# Designing an antibody Fv against an ArsR-type domain protein

The target is an HTH arsR-type domain-containing protein from Candidatus Micrarchaeota.

Target sequence: MDSFSLFSALGDRTRFELVLALAKGEKCACELPAIVGRAQPTVSLQLKRLVEAGVLSSRKDGRKVLYRLSSVRVRAVLKAAGAIS

Starting Fv, numbered sequentially along each chain: VH: DVQLQESGPSLVKPSQTLSLTCSVTGDSITEYPSSWIRKFPGNRLEYMGYVNLFGSTGYNPSLKSRISITRDTSKNQYYLDLNSVTTEDTATYYCANGGFKYWGQGTLVTVSA VL: DIVLTQSPATLSVTPGNSVSLSCRASQSIEILLHWYQQKSHESPRLLIKYADERLSGIPSRFSGSGSGTDFTLSINSVETEDFGMYFCQQIYSRIPTFGGGTKLEIK

All structures and binding changes here are computed predictions rather than experimental observations.

1. Would you expect mutating VH glutamate 31 to asparagine, VH proline 33 to leucine and VL leucine 32 to asparagine to loosen the hold on the target? No, the predicted hold is far tighter, and this design becomes the template, the best so far on which further mutations are made. VH Asn31 hydrogen-bonds to the target's Lys24, which glutamate only grazed, and VH Leu33 rests against the target's Ala34 and Ile35 as proline did. VL Asn32 replaces nonpolar contact with the target's Cys30 and Gln40 by a hydrogen bond to Gln40. The amides plausibly suit these polar partners, but no single mutation can take the credit.

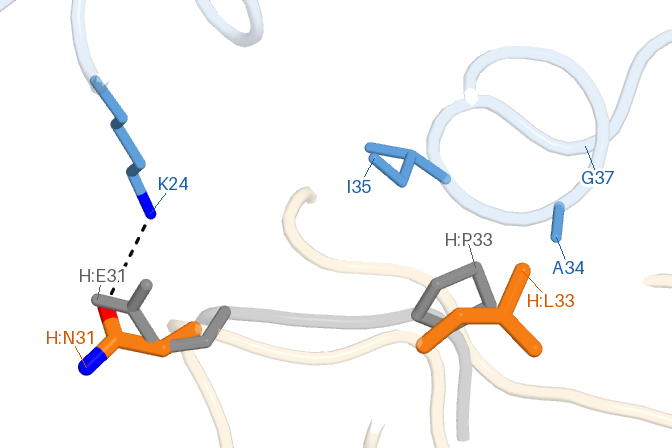
VH proline 33 to leucine and glutamate 31 to asparagine near the target's Lys24, Ala34 and Ile35, with old side chains gray, new ones orange and target residues blue. Only one of the repeated predictions is pictured each time, with dashes for its possible hydrogen bonds; a bond that most other predictions lack is treated as absent in the text.

2. How does predicted affinity respond to VH leucine 53 to glutamine, VL asparagine 32 to leucine and VL arginine 94 to glutamate? It falls sharply, so the template stays. Polar VH Gln53 only brushes the target's Ile35, where leucine sat snugly, and VL Leu32 cannot hydrogen-bond to the target's Gln40. VL Glu94 keeps contact with the target's Arg38 but leaves Gly37. These losses apparently outweigh new bonds from VH Asn52 and Ser56 to the target's Glu17.

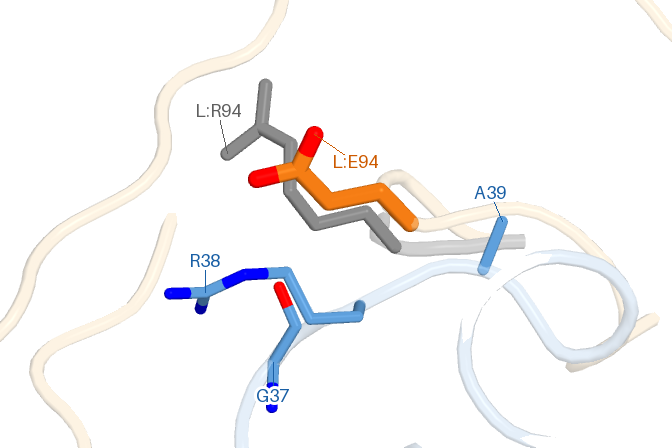
VL arginine 94 to glutamate beside the target's Gly37, Arg38 and Ala39.

3. Do VH tyrosine 32 to phenylalanine, VH leucine 53 to proline and VH lysine 101 to glutamate undermine what the template does well? No, this design keeps pace in predicted binding, and the template is retained. VH positions 32 and 101 have no lasting contact with the target before or after. VH Pro53 meets the target's Ile35 as leucine did, suggesting that a compact nonpolar ring is enough there.

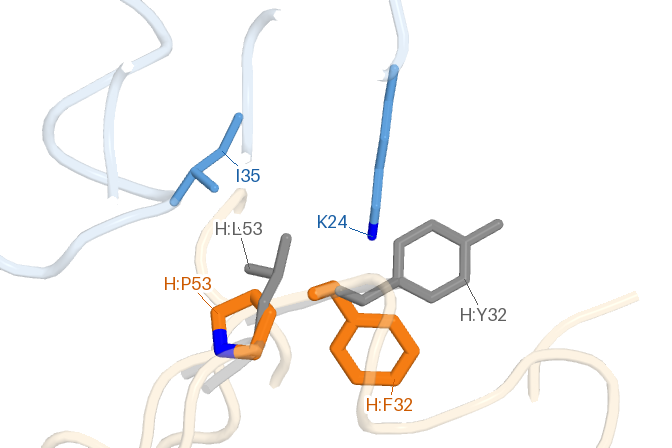
VH leucine 53 to proline and tyrosine 32 to phenylalanine, with the target's Lys24 and Ile35.

4. Would you expect VH asparagine 31 to serine, VH leucine 53 to proline, VL isoleucine 29 to valine and VL arginine 94 to glutamate to weaken the grip? No, the modelled grip tightens, and all four mutations pass into the new template. VH Ser31 gives up the bond to the target's Lys24, while VH Pro53 stays against Ile35. VH Tyr32 now settles onto the target's Ala34 and Ile35, and VH Leu33 gains a backbone-to-backbone hydrogen bond with that alanine. VL Val29 makes no steady target contact. VL Glu94 only skims the target's Arg38 loop but removes a positive charge beside it. That may help, although the same mutation was part of design 2.

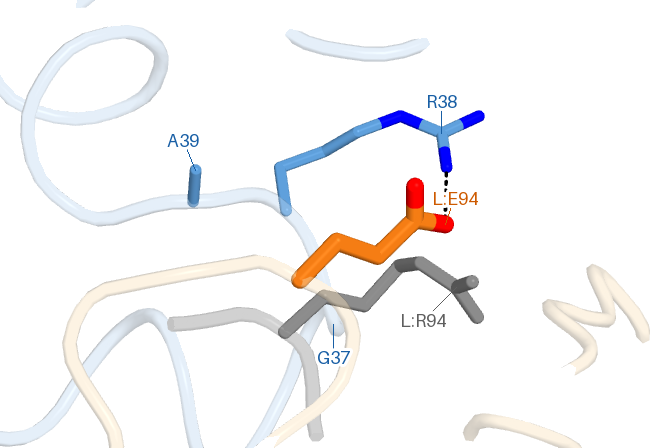
VL arginine 94 to glutamate next to the target's Gly37, Arg38 and Ala39.

5. What happens to predicted affinity with VL glutamate 30 to arginine, VL tyrosine 92 to phenylalanine and VL glutamate 94 to arginine? It falls, and the template stands. VL Arg30 improves on glutamate's faint contact with the target's Gln40 and bonds to Ser44, while VL Phe92 keeps tyrosine's contacts with the target's Gln40 and Pro41. However, VL Arg94 returns a positive charge to the target's Arg38, VH Thr30 loses its backbone bond to the target's Lys24, and VH Tyr32 lifts away. Local gains may thus be paid for elsewhere.

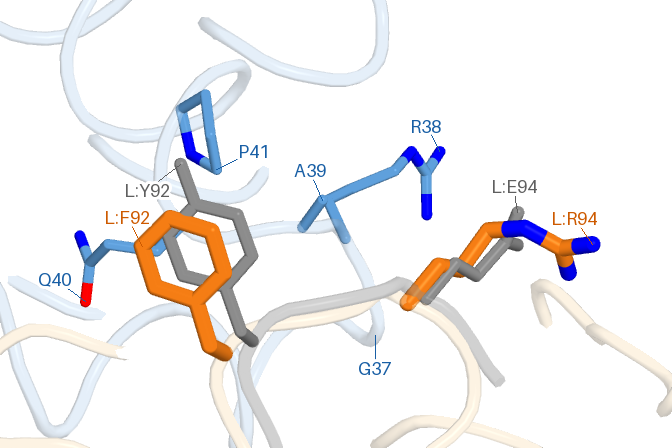
VL tyrosine 92 to phenylalanine and glutamate 94 to arginine along the target's Gly37 to Pro41.

6. Do VH tyrosine 32 to threonine, VH tyrosine 50 to arginine and VL tyrosine 92 to phenylalanine undercut the template? Yes, predicted binding is much weaker, and none is kept. The small VH Thr32 loses contact with the target's Ala34 and Ile35. VH Arg50 still bonds to the target's Gly37 backbone, but brings its charge close to Arg38, where repulsion is likely. VL Phe92 again preserves tyrosine's contacts, making it the least obvious culprit.

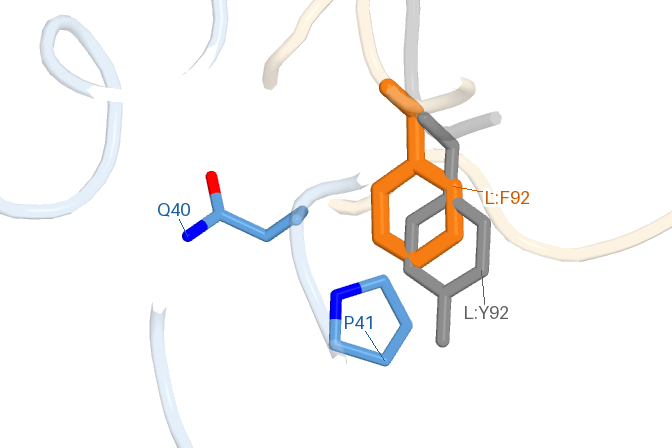
VL tyrosine 92 to phenylalanine with the target's Gln40 and Pro41.

7. Would you expect VH tyrosine 32 to phenylalanine, VH leucine 33 to isoleucine and VH glycine 99 to methionine to loosen the hold? Yes, the computed hold loosens greatly, so the template is unchanged. VH Ile33 loses the backbone bond to the target's Ala34 and the contact with Gly37, and VH Phe32 drifts off the target. VH Met99 only grazes the target's Ala34, as glycine did. Branching close to the backbone at 33, or added bulk at 99, might disturb the fit.

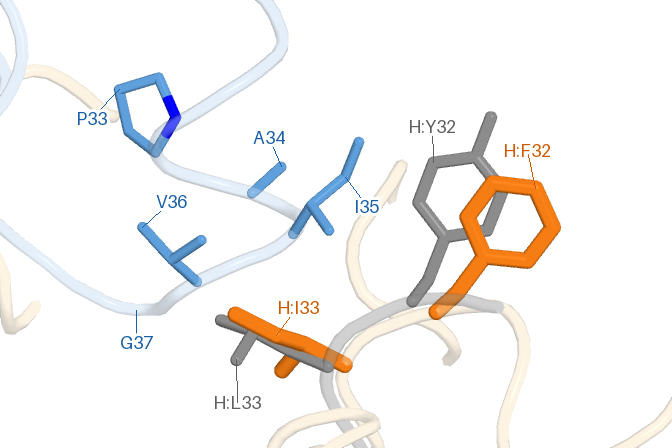
VH leucine 33 to isoleucine and tyrosine 32 to phenylalanine beside the target's Pro33 to Gly37.

8. How does predicted affinity change with VH leucine 33 to methionine, VH asparagine 52 to arginine and VH proline 53 to isoleucine? It drops steeply, and the mutations are set aside. VH Met33 retains only side-on contact with the target's Ala34, without the backbone bond. VH Arg52 forfeits asparagine's hydrogen bonds to the target's Glu17 and Val36 backbone and approaches the like-charged Arg38. VH Ile53 still meets the target's Ile35, so the other two mutations look more suspect.

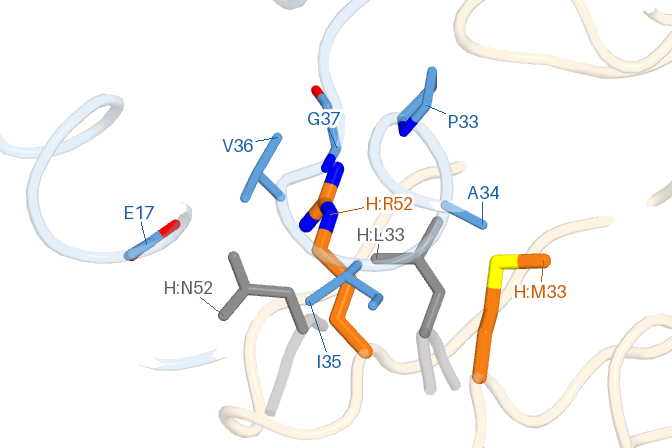
VH asparagine 52 to arginine and leucine 33 to methionine, with the target's Glu17 and Pro33 to Gly37.

9. Do VH tyrosine 32 to lysine, VL asparagine 32 to tyrosine and VL serine 93 to glycine erode the template's strengths? No, predicted binding is about level, and the template carries on. VH Lys32 has only a faint touch on the target's Ala34 and Ile35, where tyrosine lay firmly. VL Tyr32 trades the hydrogen bond to the target's Gln40 for ring contact with Cys30 and Gln40, so that bond seems replaceable. VL position 93 remains at the fringe, near the target's Ala39.

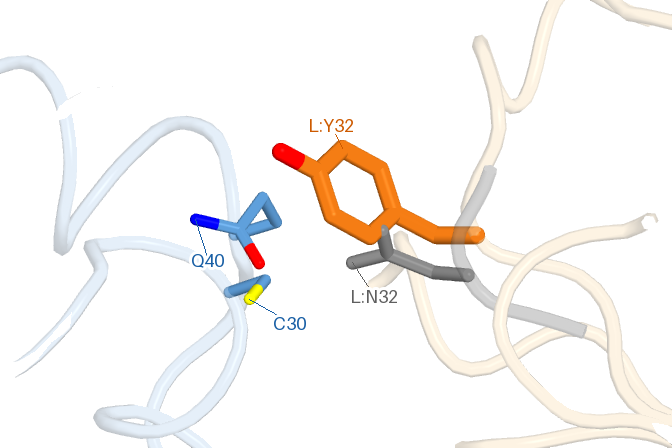
VL asparagine 32 to tyrosine with the target's Cys30 and Gln40.

10. Would you expect VH serine 31 to valine, VH phenylalanine 54 to lysine, VH serine 56 to glutamate and VL asparagine 32 to threonine to slacken the grip? Yes, the predicted grip is far weaker, and the template remains. No reliable bound structure emerges, so only the old contacts can guide us. VH Phe54 lay against the target's Glu17 and Leu20, and VH Ser56 bonded to that glutamate. Removing the ring and placing an acid beside an acid could both be costly, as could disturbing VL Asn32's bond to the target's Gln40.

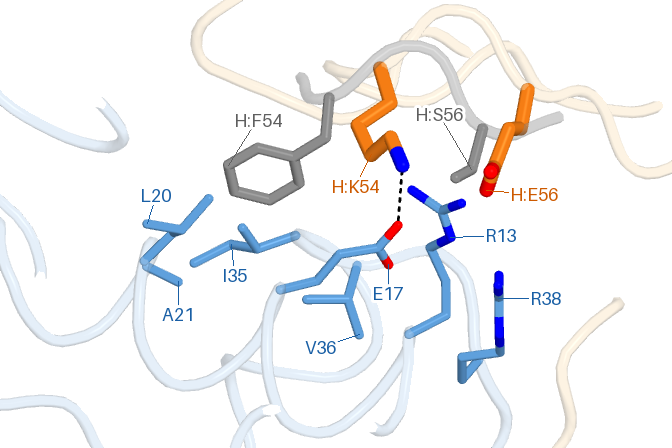
VH phenylalanine 54 to lysine and serine 56 to glutamate near the target's Glu17, Leu20 and Arg38.

11. What does VH tyrosine 32 to phenylalanine, on its own, do to predicted affinity? It holds steady, and the template keeps tyrosine. Both rings lie against the target's Ala34 and Ile35, so the hydroxyl appears dispensable. This suggests that design 7 suffered from its other mutations or from the combination.

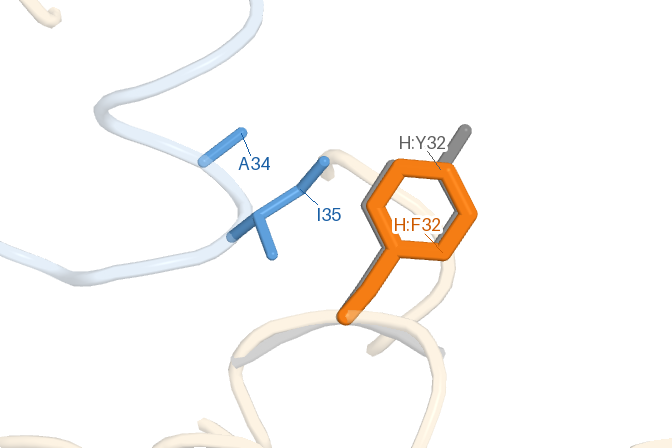
VH tyrosine 32 to phenylalanine with the target's Ala34 and Ile35.

12. Do VH tyrosine 50 to arginine, VL tyrosine 92 to leucine and VL serine 93 to aspartate undermine the template? Yes, predicted binding is far poorer, and they are discarded. The complex is too uncertain to read new contacts from. In the template, VH Tyr50 holds the target's Gly37 and VL Tyr92 covers its Gln40 and Pro41, so this design removes rings from both sides of the target's Arg38 loop. The charge conflict suspected in design 6 may also recur.

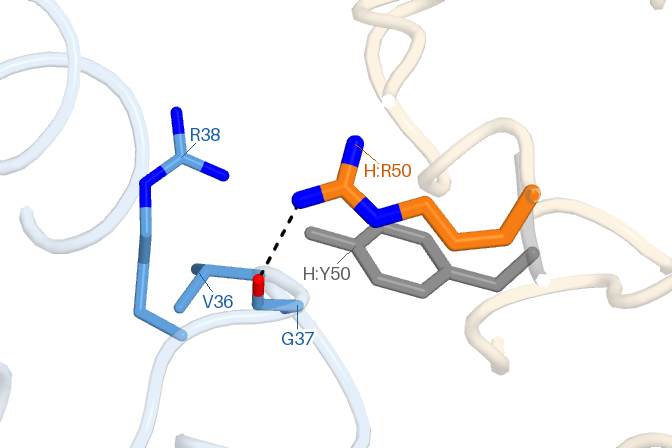
VH tyrosine 50 to arginine near the target's Val36, Gly37 and Arg38.

13. Would you expect VH serine 56 to arginine to loosen the hold? No, it tightens the predicted hold, and this design becomes the template. Serine's hydrogen bond to the target's Glu17 gives way to a salt bridge, and the longer side chain also bonds to the target's Val36 backbone. These gains seem to outweigh the nearness of the target's Arg38 and the loss of VL Tyr50's bond to the target's Cys30 backbone. Unlike the arginines at VH 50 and 52, this one is seen pairing with an acid.

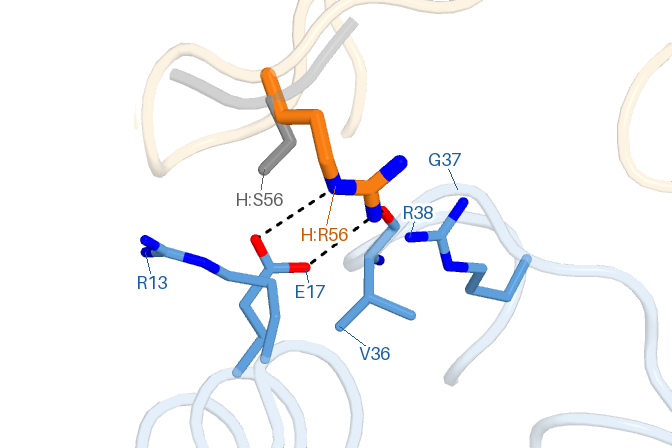
VH serine 56 to arginine among the target's Glu17, Val36 and Arg38.

14. How does VH leucine 33 to tyrosine affect predicted affinity? It stays about the same, so leucine remains. VH Tyr33 keeps the backbone bond to the target's Ala34 and the contacts with Ala34, Ile35 and Gly37. A new hydrogen bond from VH Tyr32 to the target's Glu31 brings no clear benefit. Preserving the backbone pairing may matter more here than side-chain size.

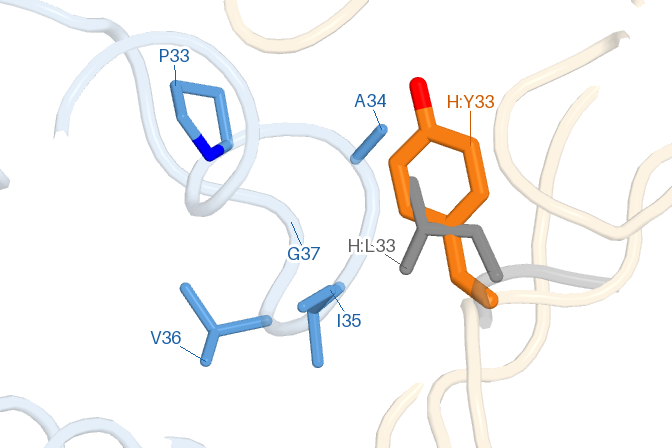
VH leucine 33 to tyrosine along the target's Pro33 to Gly37.

15. Do VH phenylalanine 54 to lysine, VL asparagine 32 to histidine and VL tyrosine 92 to methionine compromise the template? Yes, modelled binding weakens greatly, and none is carried forward. VH Lys54 still touches the target's Glu17 and Leu20, but forms no salt bridge. VL Met92 keeps tyrosine's contacts, while VL His32 touches the target's Cys30 and Gln40 without a hydrogen bond. VL Gly66 also loses its backbone bond to the target's Arg63. The contacts only partly explain so large a fall, though flexible chains may fill these sites less well than rings.

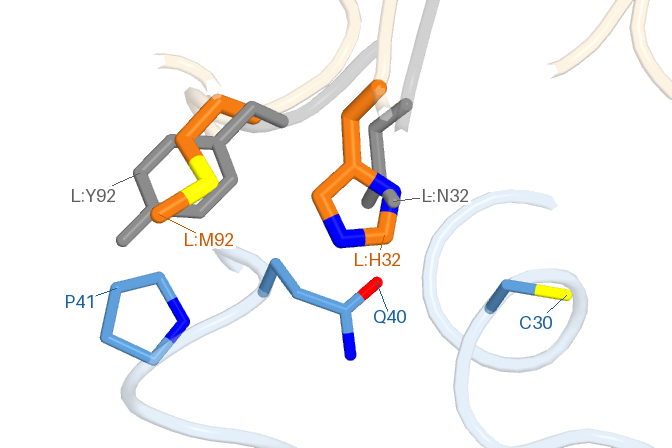
VL tyrosine 92 to methionine and asparagine 32 to histidine, with the target's Cys30, Gln40 and Pro41.

16. Would you expect VH leucine 33 to proline, VL isoleucine 31 to phenylalanine and VL asparagine 32 to leucine to weaken the grip? Yes, the expected grip is much looser, and the template stays. VH Pro33, which has no backbone NH to donate, loses the bond to the target's Ala34 and the contact with Gly37. VL Phe31 leaves the target's Cys30 and Lys64 for Arg63, and VL Leu32 gives up the bond to the target's Gln40. Two of these mutations restore starting residues, and so may undo gains from design 1.

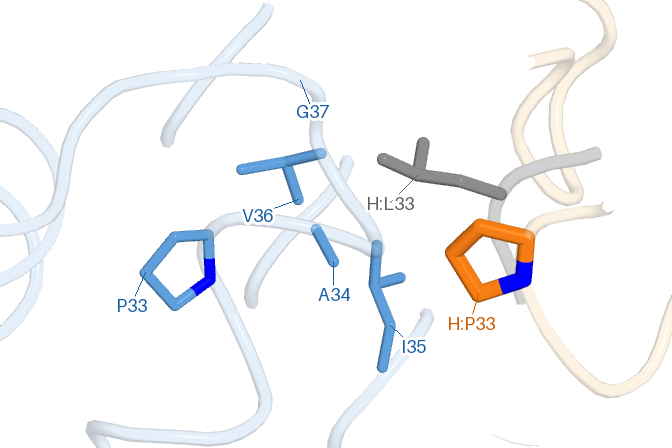
VH leucine 33 to proline beside the target's Pro33 to Gly37.

17. What becomes of predicted affinity with VH phenylalanine 54 to tyrosine? It holds steady, and the template retains phenylalanine. The ring still lies against the target's Glu17 and Leu20, and tyrosine adds hydrogen bonds to the backbone of the target's Glu17 and Ala21. These may merely repay the cost of taking a hydroxyl out of water.

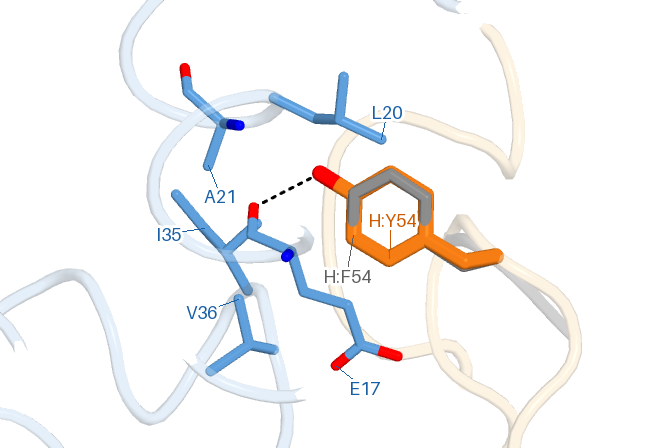
VH phenylalanine 54 to tyrosine with the target's Glu17, Leu20 and Ala21.

18. Do VH tyrosine 50 to serine, VH phenylalanine 54 to leucine, VL tyrosine 50 to lysine and VL serine 93 to proline undermine the template? Yes, predicted binding falls a long way, and the template stands. There is no dependable bound structure to inspect. The design removes the rings that met the target at Gly37, at Glu17 and Leu20, and at Cys30 and Glu31. That combined loss is a plausible cause, but the individual effects cannot be separated.

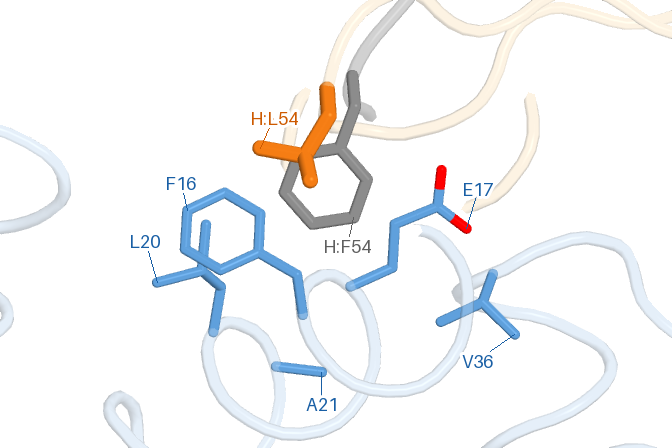
VH phenylalanine 54 to leucine near the target's Glu17, Leu20 and Ala21.

The best overall is design 13, with a confidently modelled interface and far stronger predicted binding than the start. It carries VH Ser31, Leu33, Pro53 and Arg56, with VL Val29, Asn32 and Glu94.

Final Fv: VH: DVQLQESGPSLVKPSQTLSLTCSVTGDSITSYLSSWIRKFPGNRLEYMGYVNPFGRTGYNPSLKSRISITRDTSKNQYYLDLNSVTTEDTATYYCANGGFKYWGQGTLVTVSA VL: DIVLTQSPATLSVTPGNSVSLSCRASQSVEINLHWYQQKSHESPRLLIKYADERLSGIPSRFSGSGSGTDFTLSINSVETEDFGMYFCQQIYSEIPTFGGGTKLEIK

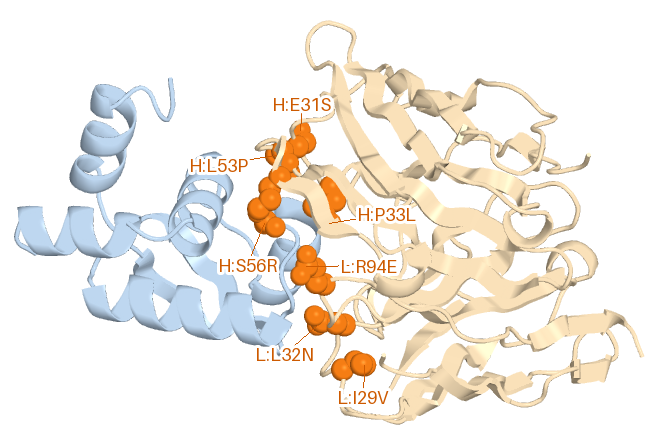
The final complex, with the target pale blue, the binder pale orange and side chains that differ from the start as orange spheres.

The predictions favor a binder that covers the target's Ala34 and Ile35 and pairs with the exposed backbone from Ala34 to Gln40. That calls for leucine or tyrosine at VH 33, a nonpolar residue such as proline at VH 53, and tyrosine at VH 50. Around the target's Glu17 and Leu20, they favor asparagine at VH 52, an aromatic ring at VH 54 and arginine at VH 56, the only gain traced to a single mutation.

On VL, the favored designs meet the target's Gln40 with asparagine or perhaps tyrosine at 32, and its Gln40 and Pro41 with tyrosine at 92. VL Tyr50 covers the target's Cys30 and Glu31, while VL Asp52 and Glu53 form salt bridges with its Arg63 and Lys64, though those two acids were never varied.

The predictions argue against positive charge near the target's Arg38 without an acidic partner, an acid facing its Glu17, losing the backbone bond at VH 33, and replacing the rings at VH 50, VH 54 or VL 92 with nonaromatic side chains. These warnings come from combined mutations, so each remains an inference.